# A helical minibinder against Importin 13

A cysteine sits among the small, greasy side chains on one helix of Importin 13, and a 73-residue minibinder lays two helices across it. Importin 13 is a receptor that ferries proteins through the nuclear pore. The structures and the shifts in binding described here all come from computation, and none has been seen in an experiment.

Target sequence: MILRVDGWAYQLHLLQALKRKPDLFLCERLDVKAVFQCAVLALKFPEAPTVKASCGFFTELLPRCGEVEPVGKVVQEDGRMLLIAVLEAIGGQASRSLMDCFADILFALNKHCFSLLSVWIKEALQEPGFPSARLSPEQKDTFSQQILRERVNKRRVKEMVKEFTLLCRGLHGTDYTADY

Starting binder: MSRFELLTLINKFMYKAYLVAEKMLEMEEEEEEDDDEKSEEKEEKFEEALKEYKEVLKEVKKKLKEFFKERRR

Backbone model:
Amino acid sequence: MILRVDGWAYQLHLLQALKRKPDLFLCERLDVKAVFQCAVLALKFPEAPTVKASCGFFTELLPRCGEVEPVGKVVQEDGRMLLIAVLEAIGGQASRSLMDCFADILFALNKHCFSLLSVWIKEALQEPGFPSARLSPEQKDTFSQQILRERVNKRRVKEMVKEFTLLCRGLHGTDYTADY
Amino acid sequence: MSRFELLTLINKFMYKAYLVAEKMLEMEEEEEEDDDEKSEEKEEKFEEALKEYKEVLKEVKKKLKEFFKERRR
Repeated sequence: MILRVDGWAYQLHLLQALKRKPDLFLCERLDVKAVFQCAVLALKFPEAPTVKASCGFFTELLPRCGEVEPVGKVVQEDGRMLLIAVLEAIGGQASRSLMDCFADILFALNKHCFSLLSVWIKEALQEPGFPSARLSPEQKDTFSQQILRERVNKRRVKEMVKEFTLLCRGLHGTDYTADY
Repeated sequence: MSRFELLTLINKFMYKAYLVAEKMLEMEEEEEEDDDEKSEEKEEKFEEALKEYKEVLKEVKKKLKEFFKERRR
């Protein structure tokens, strides 16, 4: 039923096409907005291969937002929904083994779409109970400032996301990989 | 629509998009060849892939509108 070569890798194959011929993603031939939105929806599924493929797609697509006009337009129009899906996953929807992938998306948004992310992340985290009811407003503000300040060191972003995941899920003060 | 049906549709769409993109790259690489018959065959397969992609895209756009309409404020 599901079409496969390894069905969840198709997002990465689309990226190869973008690298070789960027004008493939002009509006006439491939609808990059539809591709983007489908990749956002894929982040919401419980299957790890599906989520990893989508995360890989975004980390390869987002550097193109300043270079490929249709990509830049889609990110401006729909990037908020990508951020919300990532934060929802961190807040208790996804396996903790996937948090490095979500951190890579946040890092890419910050590096390549800073002005947009700075507005979106602050607005999203002002929503009461989002992404978790366990968070205080101060913890949310701290996280947003940590992410926005870290524009170079991807390793630190991954650590920040793992700590934030623990806070969201009521596991703060535990080793991220430890059994309880 | 069930979660399984939505995932199946999304995967079908991404696959069709990939096929279109791959055939476009193949056609550009093959333009340097002298074999006109193979070039015509590849153009026919590209147009077939594009037609199928557009059919799935129409269905996907309907479902995307439904999903994101529920989330708008």

The cysteine is target C38, which forms a hydrophobic patch with A34, V35 and L41. The binder covers it with I10, F13 and M14 from helix 1 and L64 from helix 2. Target F45 lies to one side, and a loop carrying R29, L30 and D31 to the other. Each step alters the template, meaning the best design so far, and is judged against it. Changes are always in the binder.

## The edges of the interface

We begin with N11H/F68Y, which is predicted to leave binding about the same. On helix 1, binder N11 rests against target W8; histidine keeps that contact, reaches L3 and G7, and hydrogen-bonds to the G7 backbone. On helix 2, tyrosine at 68 holds on to target M81 but loses Q37. The gain and the loss may cancel, or both may be minor. The starting design remains the template.

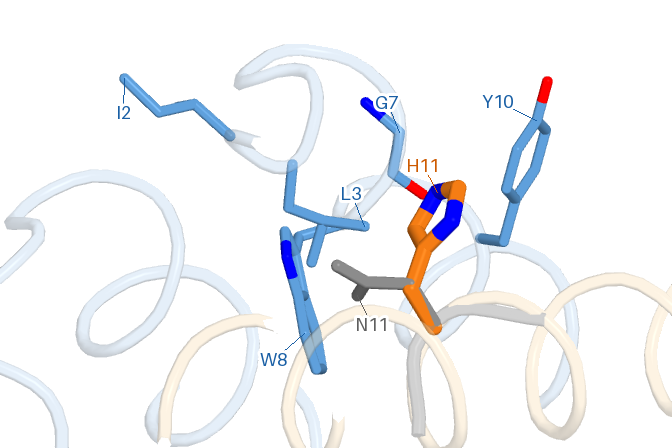
N11H beside target L3, G7 and W8, with the old side chain gray, the new one orange and target residues blue. Only one of the repeated predictions is pictured each time, with dashes for its possible hydrogen bonds; the discussion ignores those that don't recur across predictions.

E30A is computed to be favorable, and becomes the new template. Neither glutamate nor alanine at this helix 1 position touches the target consistently, and binder E28 actually loses its packing against target K21, so the contacts offer no explanation. Position 30 lies in a long acidic run, and replacing one charge with a good helix former may steady the binder itself.

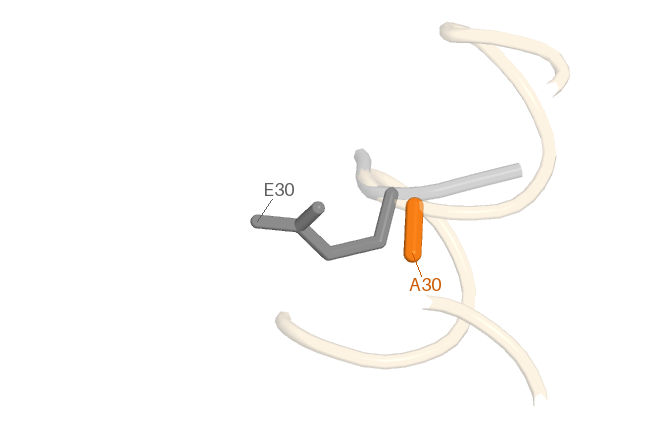
E30A, with the old binder laid onto the new pose and no target residue near enough to draw.

## The hydrophobic patch and its borders

With M14L/K61H, the complex is predicted to be strongly destabilized. Binder M14 extends from helix 1 to target V35, C38 and A39, whereas the shorter, branched leucine lies against Q11 instead. On helix 2, K61 forms a salt bridge with target D31, which histidine reduces to a hydrogen bond. Binder R71 also loses a salt bridge to target E88. Lost burial and lost charge pairing could both contribute, and neither change is kept.

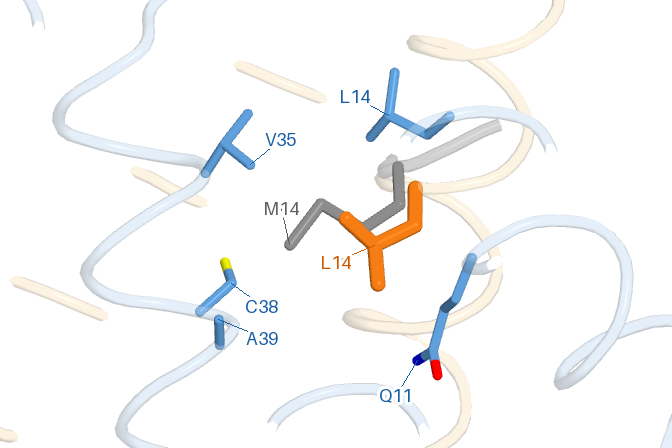
M14L among target Q11, V35, C38 and A39.

R72N is expected to have no real effect on affinity. This residue is near the end of helix 2 and has no lasting contact with the target as either arginine or asparagine. Binder F68 slips off target V40, apparently at little cost. The template keeps its arginine.

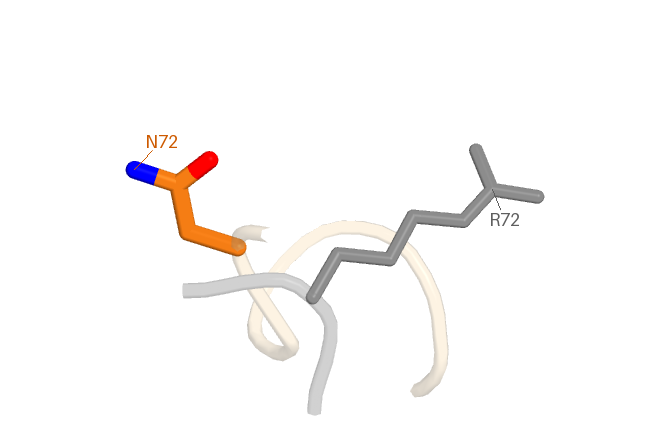
R72N, with no target residue close enough to be shown.

The pair Y15V/F68H is predicted to impair binding and is dropped. Binder Y15, on helix 1, spans target L3 and Y10, while valine reaches only Y10. In the template, F68 lies across target Q37, V40, L41 and M81, and the smaller, more polar histidine settles against none of them. Both changes take away hydrophobic surface, so the penalty cannot be pinned on one.

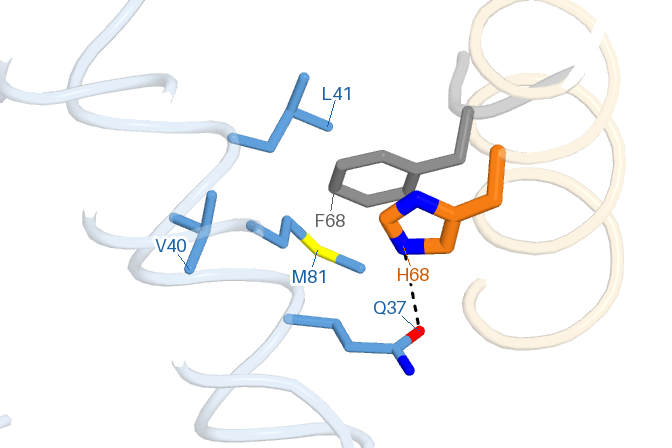
F68H near target Q37, V40, L41 and M81.

L57R is computed to be unfavorable. Binder L57 sits on helix 2 against target D31, where a positive charge might seem welcome. The arginine does stay against D31 and hydrogen-bonds to the backbone of target R29, but it forms no salt bridge. Meanwhile binder I10 loses target F45. Plausibly the new charge pays for shedding water without finding a full partner. Leucine stays.

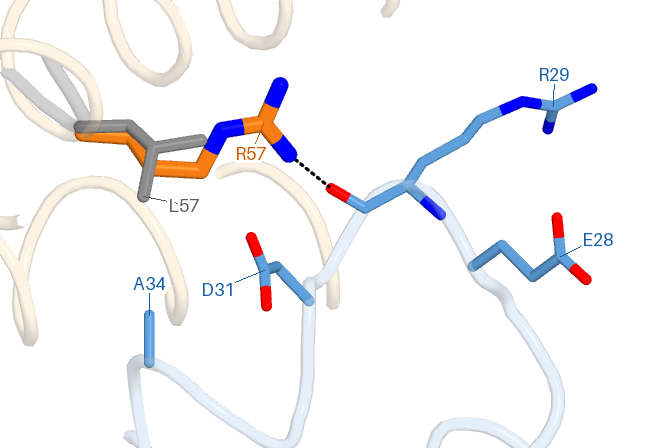
L57R beside target E28, R29, D31 and A34.

For F46E/F68I, the expected reduction in affinity is large. Binder F46, on helix 2, leans against target R29, and glutamate swaps that packing for a salt bridge. Isoleucine at 68 only grazes target Q37 and M81, leaving most of the phenylalanine's footprint bare. Two aromatic rings go at once, and the new ion pair, probably exposed to water, evidently does not make up for them. The pair is discarded.

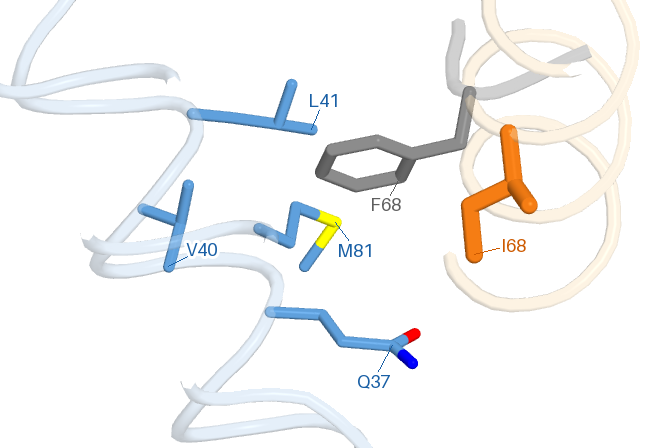
F68I with target Q37, V40, L41 and M81.

F13L is predicted to impair binding severely. The ring of binder F13 covers target A34, V35 and C38 from helix 1, while leucine just brushes C38. The damage spreads: binder I10 loses target L41, L64 loses A34, and Y53 loses its hydrogen bond to the D31 backbone. These small target side chains seem to need a broad partner, which may also help seat both binder helices. F13 is retained.

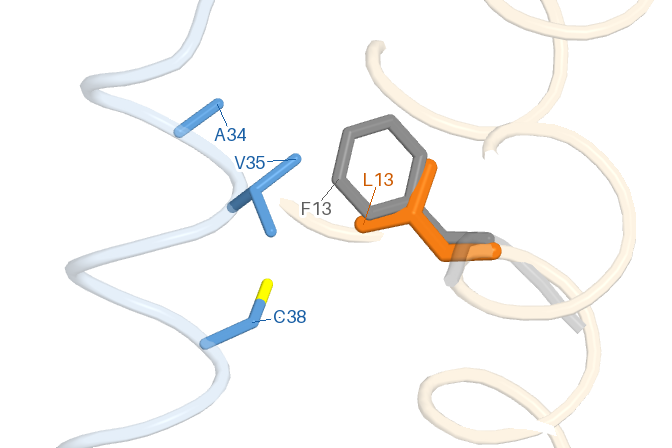
F13L over target A34, V35 and C38.

Across the same patch, L64M is computed to be highly unfavorable. From helix 2, binder L64 contacts target A34, Q37 and C38; methionine keeps the latter two but trades A34 for L41. Further along the helix, F68 loses target V40, and R71 moves away from both the like-charged K44 and its salt-bridge partner E88. The size of the penalty suggests that leucine's compact, branched shape matters beyond its hydrophobicity. The template keeps it.

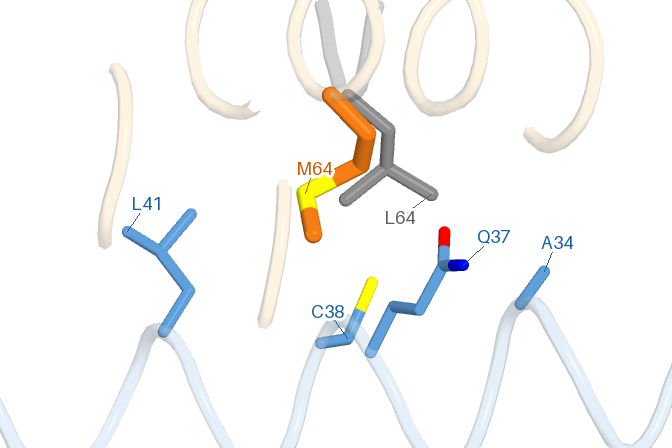
L64M against target A34, Q37, C38 and L41.

## Along helix 1 toward the basic rim

K16L/A21Y is predicted neither to stabilize nor to destabilize the complex appreciably. Binder position 16 stays clear of the target with either residue. A21 only skims target L24, F25 and L30, whereas tyrosine nestles against target A17, K21, L24 and F25, and binder M24 picks up L30. There is evidently room for a ring, but the extra contact brings no net benefit in this pair, which is not carried forward.

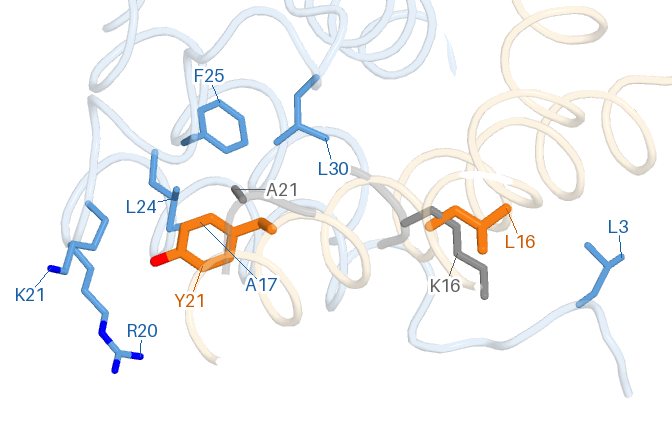
A21Y and K16L, with target A17, K21, L24, F25 and L30.

M14I/V20I is expected to reduce affinity. Like leucine before it, isoleucine at binder position 14 leaves target V35, C38 and A39, this time for Y10 and Q11. Binder V20 touches target L30, a contact that isoleucine fails to keep despite being larger. Both branched replacements for M14 point to a need for methionine's reach, though each comes with a second change. The template is unaltered.

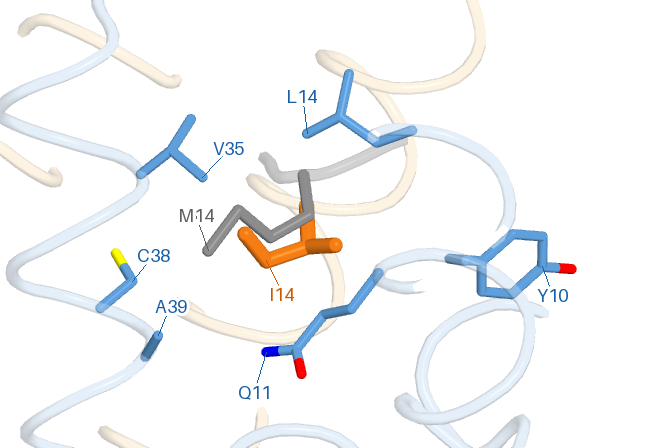
M14I among target Y10, Q11, V35, C38 and A39.

An unfavorable result is computed for L25N/F46Y. Binder L25 lies against target K21, whose long aliphatic stem suits a hydrophobic neighbor, and the polar asparagine scarcely reaches it. At binder position 46, tyrosine replaces packing against target R29 with a hydrogen bond. Binder F68 also loses Q37. Both changes give up nonpolar contact with a basic residue, and either could be responsible. Neither is adopted.

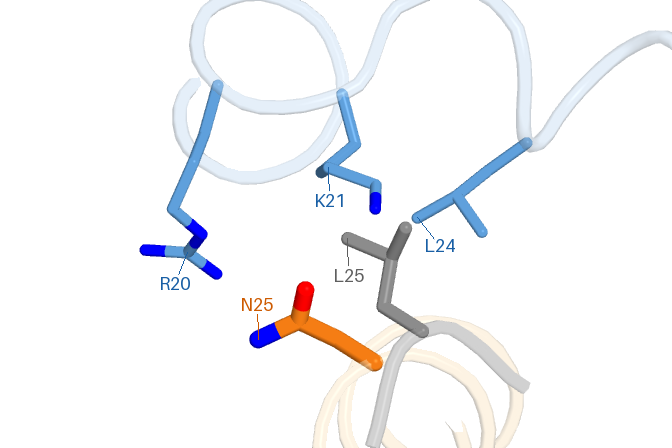
L25N next to target R20, K21 and L24.

## The arginine loop and the start of helix 1

T8Q/L50Y is predicted to improve binding, and both changes join E30A in the template. Binder T8 makes no steady contact from helix 1, and glutamine only just reaches target R4. On helix 2, L50 and its replacement both lie against target R29. A tyrosine ring can offer arginine a broad, electron-rich face, while glutamine favors a helix more than threonine does. Either could help, and the contacts change too little to say which.

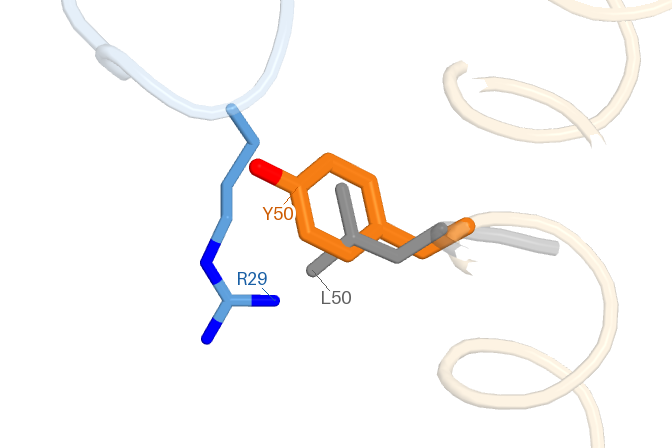
L50Y beside target R29.

R3E is expected to leave affinity essentially unchanged. At the start of helix 1, binder R3 makes only glancing contact with target K44 and F45, and glutamate merely brushes F45. Reversing the charge near a lysine might look useful, but no salt bridge forms. R3 stays in the template.

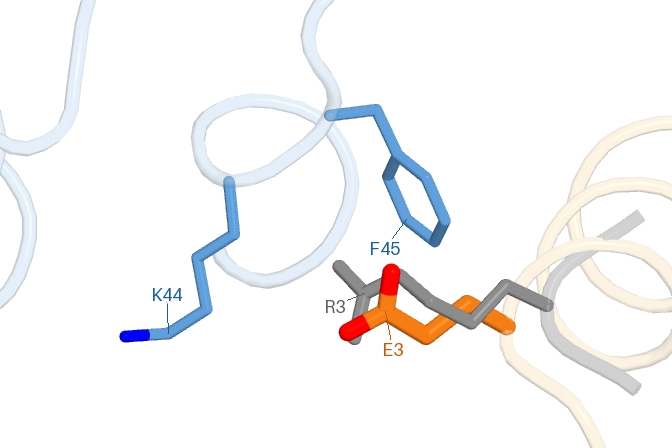
R3E near target K44 and F45.

One turn along, L6F is predicted to destabilize the complex. Binder L6 sits against target L41 and F45, and phenylalanine has the same partners, so the contacts do not account for the loss. The larger, stiffer ring may simply fit less comfortably while reaching nothing new. Leucine is kept.

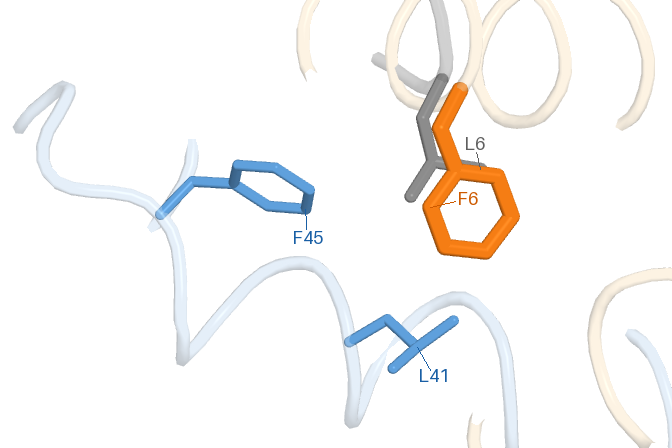
L6F against target L41 and F45.

## The target helix around H13

Y18E is computed to be roughly neutral. In the middle of helix 1, binder Y18 rests on target H13. Glutamate contacts target Y10, Q11 and H13, and hydrogen-bonds to the H13 side chain and the backbone of Q11, H13 and L14. Nearby, binder M14 shifts from target Q11 to W8, and L25 loses K21. The cost of burying a carboxylate may offset the new bonds. The template keeps Y18.

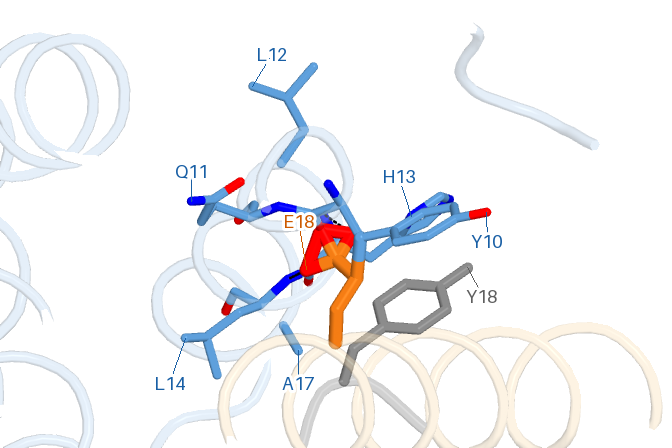
Y18E with target Y10, Q11, H13 and L14.

## What the target asks of a binder

The best design carries T8Q/E30A/L50Y. It is predicted to bind better than the starting design, and its interface is modelled with confidence.

Final binder: MSRFELLQLINKFMYKAYLVAEKMLEMEEAEEEDDDEKSEEKEEKFEEAYKEYKEVLKEVKKKLKEFFKERRR

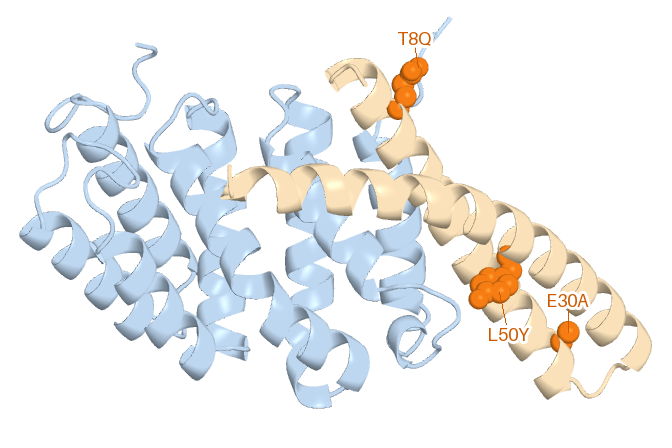
The whole final complex, with the target pale blue, the binder pale orange and the side chains that differ from the start as orange spheres.

The predictions favor a closely fitted hydrophobic core over target A34, V35, C38 and L41. The clearest requirements come from single changes: a broad ring at binder position 13, leucine rather than methionine at 64, and leucine rather than phenylalanine at 6. Paired changes suggest, less firmly, a long, unbranched methionine at 14 and a large hydrophobic ring at 68 facing target M81, where tyrosine appears tolerated.

Around the core, the predictions favor nonpolar contact with the target's charged residues: binder L57 against D31 and, on paired evidence, L25 against K21 and the rings of F46 and Y50 against R29. The salt bridge from binder K61 to target D31 also looks worth preserving. Positions 3, 18 and 72 accept the replacements tried, and alanine is preferred to glutamate at 30, away from the target.

What the predictions argue against is shrinking or reshaping the core side chains, or assuming that a new hydrogen bond or ion pair will repay lost packing. Here, extra contacts alone are a poor guide to computed affinity.